# Shaping a minibinder against a glutaredoxin

A proline flanked by a cysteine and a histidine marks the site considered here, on a glutaredoxin from Heterotremata. It lies in a helix that also presents a leucine, an alanine and several basic side chains, with a glycine in the loop just before it.

Target sequence: MLETVGQVVVYSIAGCPHCLAAKKTLRDSGVPFIDVPVDRFPSVQNWLQEKTGQTSVPQIFFNETFVGGNDSLQRAIKDEEEWNKLLSDIQTNEPKEGALNIPHPSEATDAAVPRISPN

Starting binder, 93 residues: PEEAIRELLELADEFARNPEAMSVEEFKERASRLARAVEDDVDRGVELFYRINDYALNHGGEEDHREVIEALEDILLEDMPLEIVERGLELFQ

Co-folded model of the target and the binder:
């Protein structure tokens, strides 16, 4: 598992194969991440749409950098220069205030908890 | 190996119908053993990936299936090789 001071967030929904593939890719790369199921957090879903202009999932962030969806993540990993920049950023920098929206579990429409990649 | 996939989905249906008979932890342990039974068989692993995601799509709007779906997805994350997930994803294009 990579030691990080930054945050990686995957905005997802239940039953999303591309979301699962992205999360699996990050886990196997040793990258810790937070899974935010936006279908349970309407305010986060609205925030995300305002921030990126996109309604599709997954939407993946490394700190303030919007990587995109699973296809974008796969391309980023294959681009050594881009991947090393993403990894270096989360190893050395915290996200700017307001760059990410990680909800408290009590804000869910039910008692959902954002999931952290296990190690 | 086809038996393991069928048994896993039957276990998921049983858990969804009667969650009081089995804890989430017990379900995950039993389902994970069945998933690992096919981990060395790429074709069966791809079938398992497809079947779990299809289950989640068919039941994703049903609150009483939320816990079992989350557990199934955790099993894919924990027990399924990335190669199998990548190949399985092609089925949803």

All structures and outcomes here are computed from models of the complex, not measured. Each step makes one or two substitutions in the parent sequence, meaning the best design so far.

## The loop beside K24 and the helix facing P17

Step 1 changes M to D at position 80, and predicted binding is far weaker. In the parent, this binder loop residue hydrogen-bonds through its backbone to target K24. Aspartate might seem a natural partner for lysine, but the variant has no reliable docked structure. A short, charged side chain may disturb the loop that presents the backbone. The parent is retained.

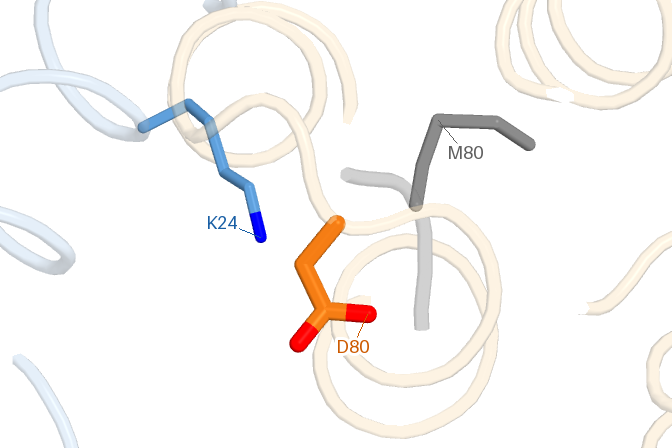
M to D at position 80 near target K24, with the variant laid onto the parent's pose, the old side chain gray, the new one orange and the target blue. Each close-up shows one of several predicted models, with close polar atoms joined by dashes; the discussion ignores those that don't recur across predictions.

Step 2 combines N to L at position 53 with R to Q at position 66, and the pair scores far below the parent. Binder N53, in helix 3, rests against target P17, while R66, in helix 4, lies against the similarly charged target R40. Glutamine should relieve that repulsion, yet no dependable pose emerges. Neither substitution is kept.

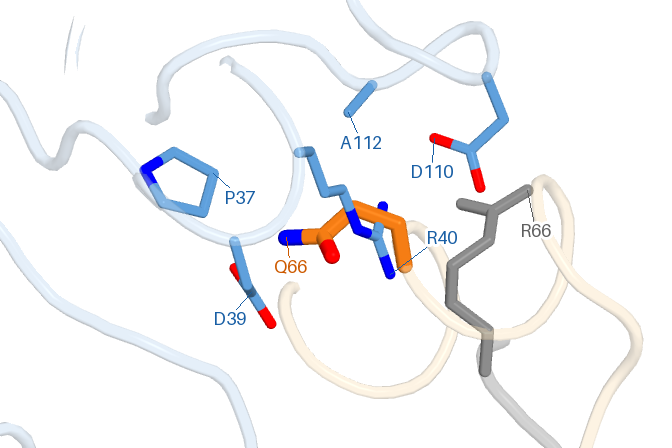
R to Q at position 66, laid onto the parent's pose, near target D39, R40 and D110.

Step 3 makes N to V at position 53 alone. Predicted binding is stronger, and the variant becomes the parent sequence. Valine keeps the contact with target P17, and its compact hydrocarbon plausibly suits the nonpolar ring better than an amide does. Nearby, binder L57 now meets target G15, and E73 replaces L76 and L77 against target L20.

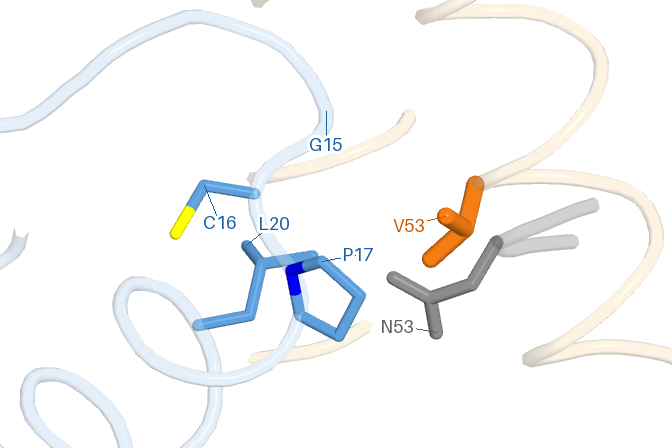
N to V at position 53, with target G15, P17 and L20.

## Side chains around P17 and G15

In step 4, L to F at position 89 accompanies F to W at position 92, and the calculation strongly disfavors the pair. Both helix 5 residues of the parent touch target P17, and L89 also reaches target H18. With the larger side chains, the binder cannot be placed with confidence, which suggests crowding. The parent stands.

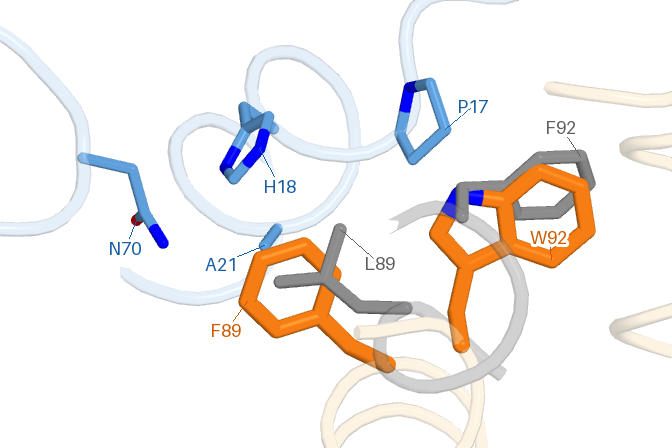
L to F at position 89 and F to W at position 92, around target P17, H18 and A21.

Step 5 tests L to I at position 57 with F to I at position 92. The variant scores far below the parent and is discarded. Binder I57 only grazes target G15, which leucine covered, while I92 still meets target P17. Branching close to the backbone may shorten their useful reach, and a new salt bridge from binder R66 to target D39 does not compensate.

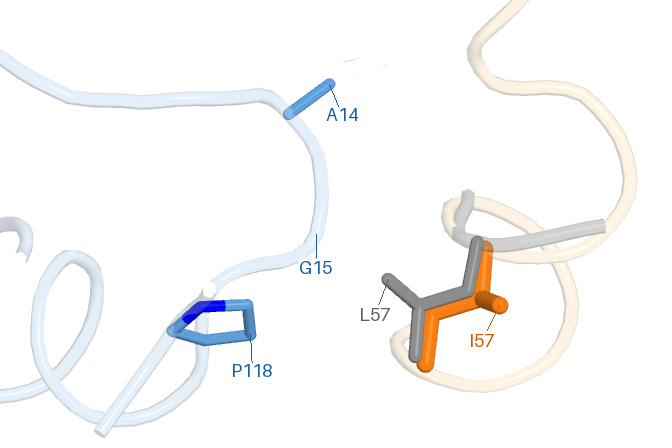
L to I at position 57, beside target A14 and G15.

Step 6, V to L at position 53, is predicted to destabilize the complex severely, so valine stays. The parent's fit against target P17 gives way to an uncertain pose. Leucine is only one carbon larger, so this position appears to demand a particular shape as well as hydrophobicity. The same leucine could account for the outcome of step 2.

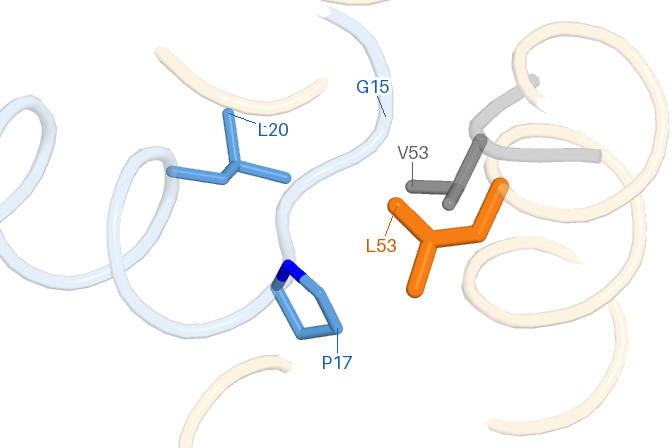
V to L at position 53, with target G15, P17 and L20.

## Helix 4 and the flanks of the site

Step 7 pairs A to Q at position 56 with L to Y at position 77, and predicted binding is much weaker. Binder Q56 presses on target G15, which alanine only brushed. Y77 retains leucine's contacts with target K23, K24 and R27, adding contact with L20 and a backbone hydrogen bond to R27. Binder L57 loses target G15, but the contacts otherwise look richer and do not explain the decline. Both substitutions are dropped.

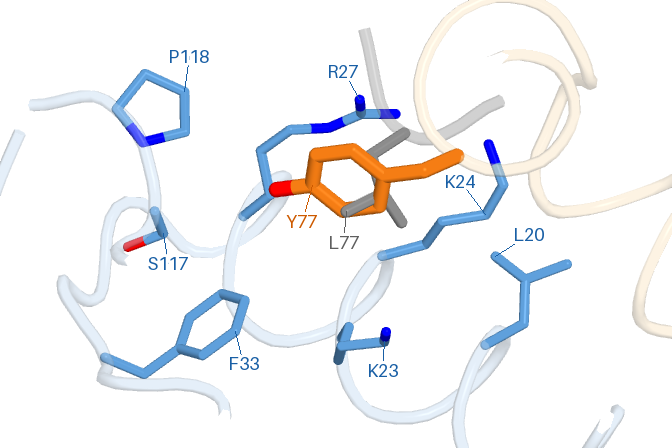
L to Y at position 77, among target L20, K23, K24 and R27.

Step 8 introduces A to N at position 56 and Q to Y at position 93, which are heavily disfavored and not retained. Before and after, binder position 56 skims target G15 and the terminal position 93 skims target H18. Binder E73 gains a salt bridge to target K23 but also approaches the acidic target D35. These small shifts leave the size of the loss unexplained.

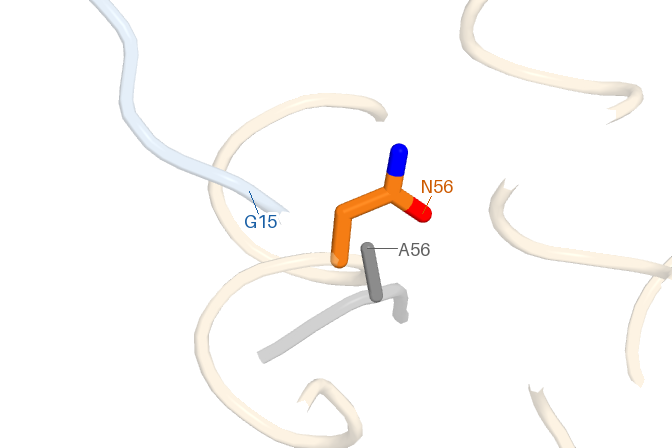
A to N at position 56, next to target G15.

For step 9, F to L at position 49 and L to E at position 82 score far below the parent, which remains in place. Binder F49 in helix 3 lightly touches target P17 and L20, and L82 in helix 5 lies along target K24. The variant has no trustworthy pose. Glutamate could be repelled by nearby target D28, or the lost aromatic ring could matter.

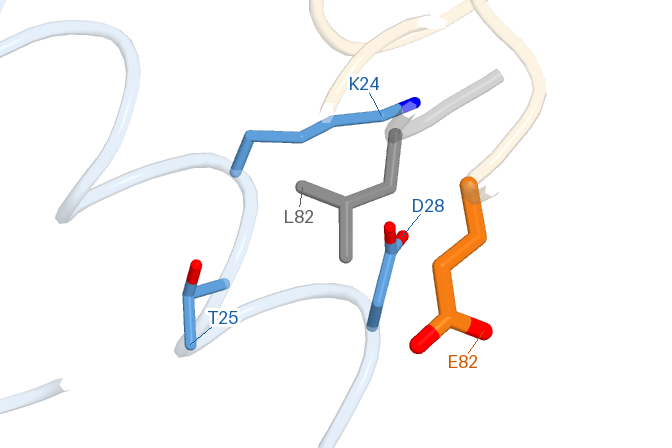
L to E at position 82, near target K24, T25 and D28.

Step 10 changes E to K at position 70 and L to Y at position 76. Predicted binding is far weaker, and neither is adopted. In the parent, binder E70 forms a salt bridge with target R40, while L76 sits at the margin of target L20 and K24. The variant does not dock convincingly. Facing arginine with lysine is a plausible cause, although the bulkier tyrosine may contribute.

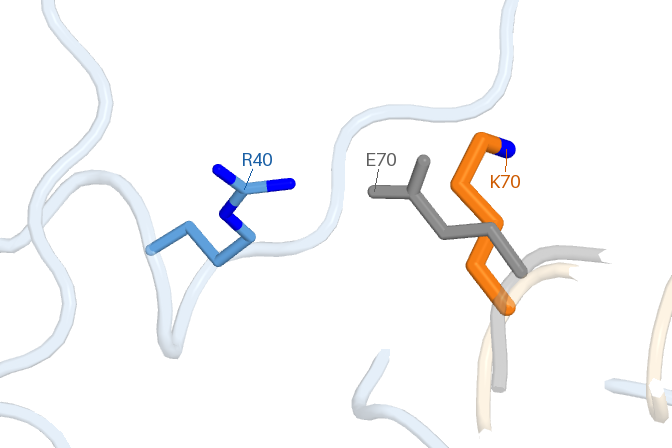
E to K at position 70, opposite target R40.

## Helices 3 and 5 and the binder's loops

Step 11 makes L to F at position 57 and L to A at position 82. The calculation favors the pair, and both enter the parent sequence. Binder F57 lightly touches target A14 and G15, where leucine lay firmly on G15. A82 just reaches target K24 and D28, giving up leucine's closer contact with K24. Since both contacts become lighter, they offer no clear explanation for the gain.

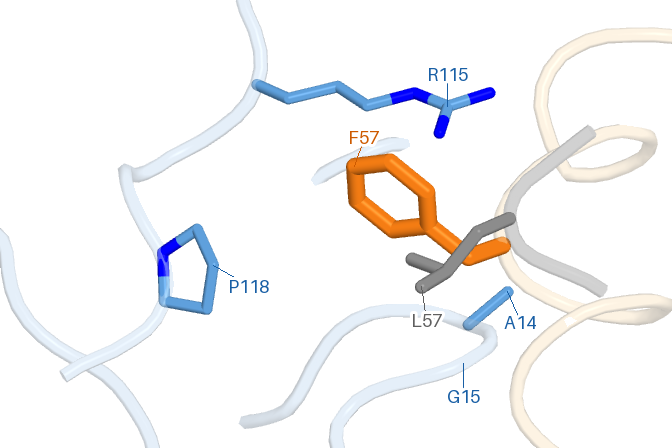
L to F at position 57, with target A14, G15 and R115.

In step 12, G to A at position 60 and L to A at position 89 are predicted to stabilize the complex, and both are carried forward. Binder loop residue 60 moves from faint contact with target A14 and D39 to rest against target R115. A89 keeps target P17 but releases H18. Binder F49 and L77 now lie against target L20, and E63 forms a salt bridge with target R40. A smaller residue at 89 may let the binder seat more closely, though neither substitution is tested alone.

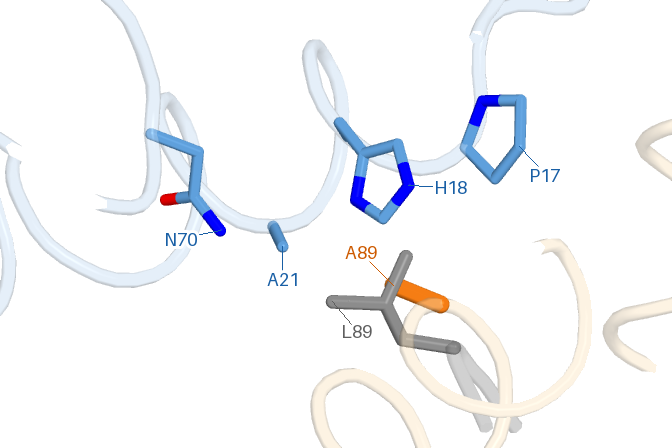
L to A at position 89, near target P17, H18 and A21.

Step 13 tries M to Q at position 80 with F to A at position 92. The result scores far below the parent and is set aside. Binder Q80 preserves the backbone hydrogen bond to target K24. A92 still touches target P17 but loses the backbone hydrogen bond that F92 made to target N119. As in step 5, removing the aromatic ring may leave the proline less well covered.

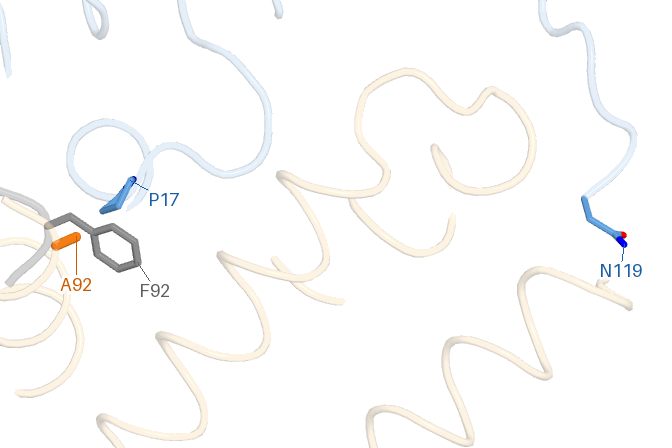
F to A at position 92, with target P17 and N119.

With A to W at position 60 and M to Y at position 80, step 14 gives much weaker predicted binding, and the parent is unchanged. Binder W60 contacts target I13 and P114 in place of R115, while Y80 keeps the backbone bond to target K24. Binder V53 loses a contact with target G15, and E78 loses target R27, suggesting that the added bulk shifts the binder.

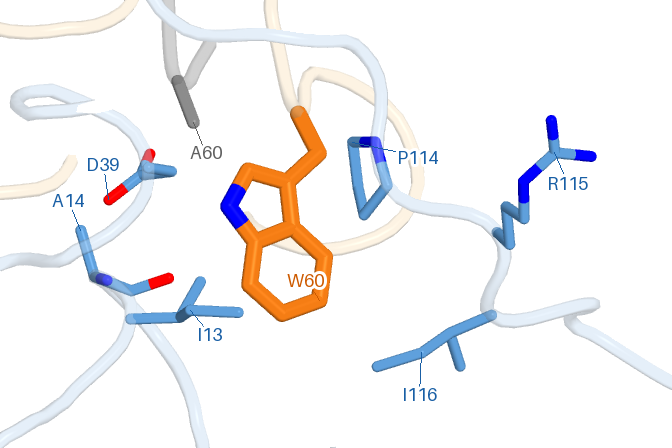
A to W at position 60, near target I13, P114 and R115.

## Polar contacts and their neighbors at G15 and R40

Step 15 combines D to M at position 54 with E to Q at position 73. It scores above the parent and replaces it. Binder position 54, in helix 3, has no persistent target contact in either form. Q73, like glutamate, hydrogen-bonds to the backbone of target G15 and lies against target L20, while binder V53 loses its contact with G15. A neutral amide may be easier to bury, or methionine may stabilize the binder's helix, but the contacts do not decide the matter.

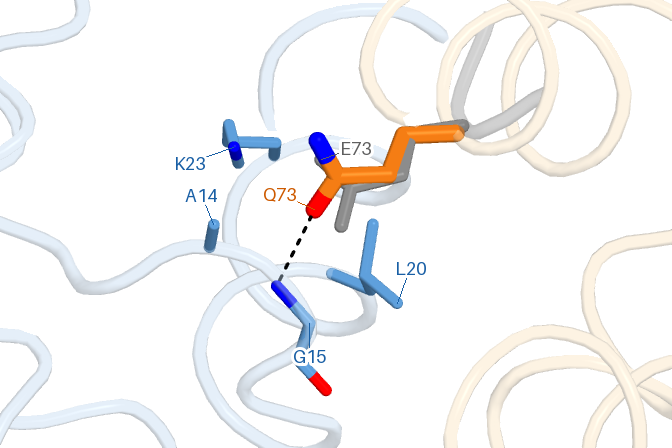
E to Q at position 73, with target G15, L20 and K23.

Step 16 makes R to D at position 66 and A to Q at position 82. Predicted binding is weaker, so the parent is kept. Binder D66 turns the like-charge encounter with target R40 into a salt bridge, and Q82 meets target K24 more fully than alanine does. Both look attractive, yet exposed salt bridges often contribute little, and aspartate is a poor helix former.

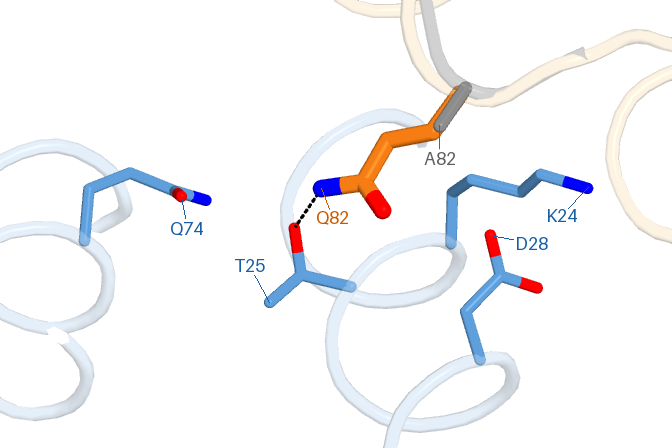
A to Q at position 82, near target K24, T25 and D28.

Step 17, F to W at position 57 with Q to E at position 73, scores about level with the parent and is not adopted. Binder W57 keeps phenylalanine's contact with target G15, adds a hydrogen bond to that residue's backbone and reaches target P17. E73 makes the same contacts as glutamine. The substitutions may each be neutral, or their effects may cancel.

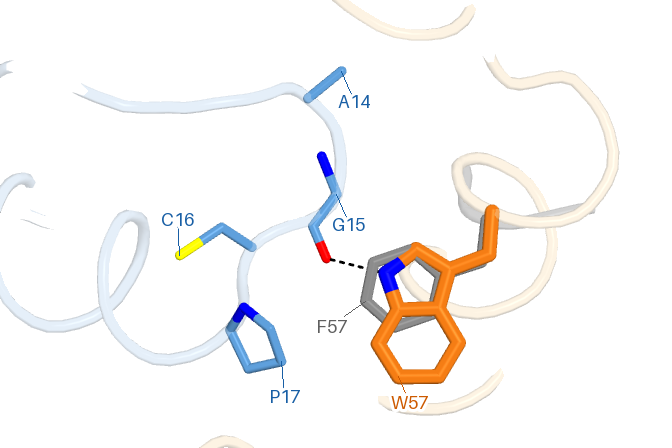
F to W at position 57, with target G15, C16 and P17.

Step 18 changes F to Y at position 49 and V to W at position 53, which the calculation strongly disfavors. Both parent residues lie against target P17, with F49 also covering target L20, and the variant has no well-defined pose. Tryptophan probably overfills a space that did not accept leucine, though tyrosine's hydroxyl may also interfere. The parent stays.

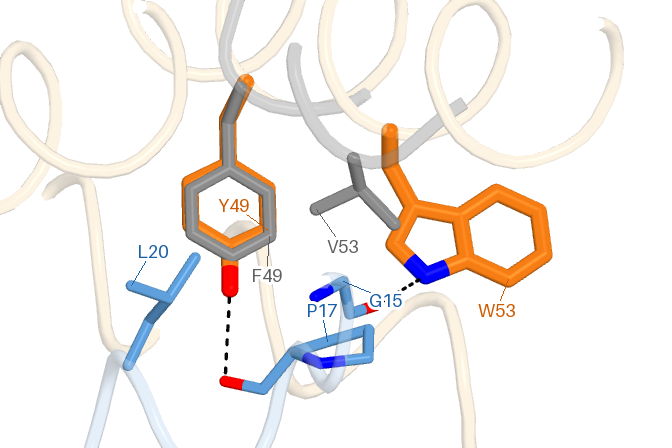
F to Y at position 49 and V to W at position 53, facing target G15, P17 and L20.

In step 19, V to A at position 53 and Q to R at position 73 are predicted to destabilize the complex greatly, and neither is kept. No reliable pose remains. Alanine may be too small to fill valine's place against target P17. Arginine replaces the binder's link to the target G15 backbone with a long, positive side chain that could be repelled by target K23.

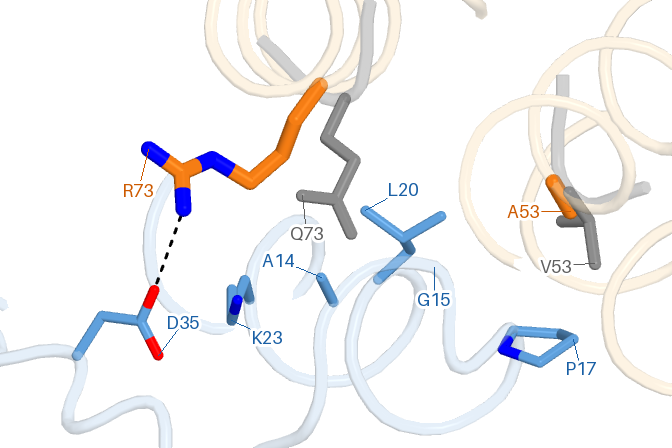
Q to R at position 73 and V to A at position 53, around target G15, P17, L20 and K23.

## What the glutaredoxin site asks of a binder

The best design is the one made in step 15. It scores far above the start and has a confidently predicted interface. It carries V53, M54, F57, A60, Q73, A82 and A89.

Final sequence: PEEAIRELLELADEFARNPEAMSVEEFKERASRLARAVEDDVDRGVELFYRIVMYAFNHAGEEDHREVIEALQDILLEDMPAEIVERGAELFQ

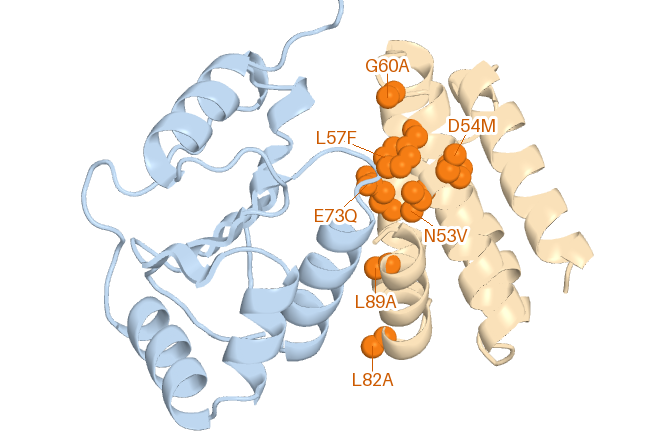
The whole final complex, with the target pale blue, the binder pale orange and the side chains that differ from the start shown as orange spheres.

The predictions favor a closely fitted nonpolar cover for target P17, made from binder F49, V53, A89 and F92. Position 53 gives the clearest evidence, since single substitutions place valine above asparagine and far above leucine. Paired substitutions suggest keeping phenylalanine at 49 and 92 and small side chains at 60, 82 and 89.

At target G15, the calculation favors an aromatic residue at binder position 57 and a backbone hydrogen bond from position 73, where glutamine and glutamate both serve. Further along the target helix, binder L77 covers L20, K23 and K24, and V85 meets A21 and K24. The backbones of binder L77 and M80 hydrogen-bond to target K24, and every variant that replaces the methionine scores far lower. At the edges, binder E63 and E78 pair with target R40 and R27.

The predictions argue against extra bulk at binder positions 53, 89 and 92, aspartate at 80, and probably a positive charge at 70 or 73. They also give little reason to pursue added contacts or salt bridges for their own sake, because this site appears to reward fit around the proline more consistently.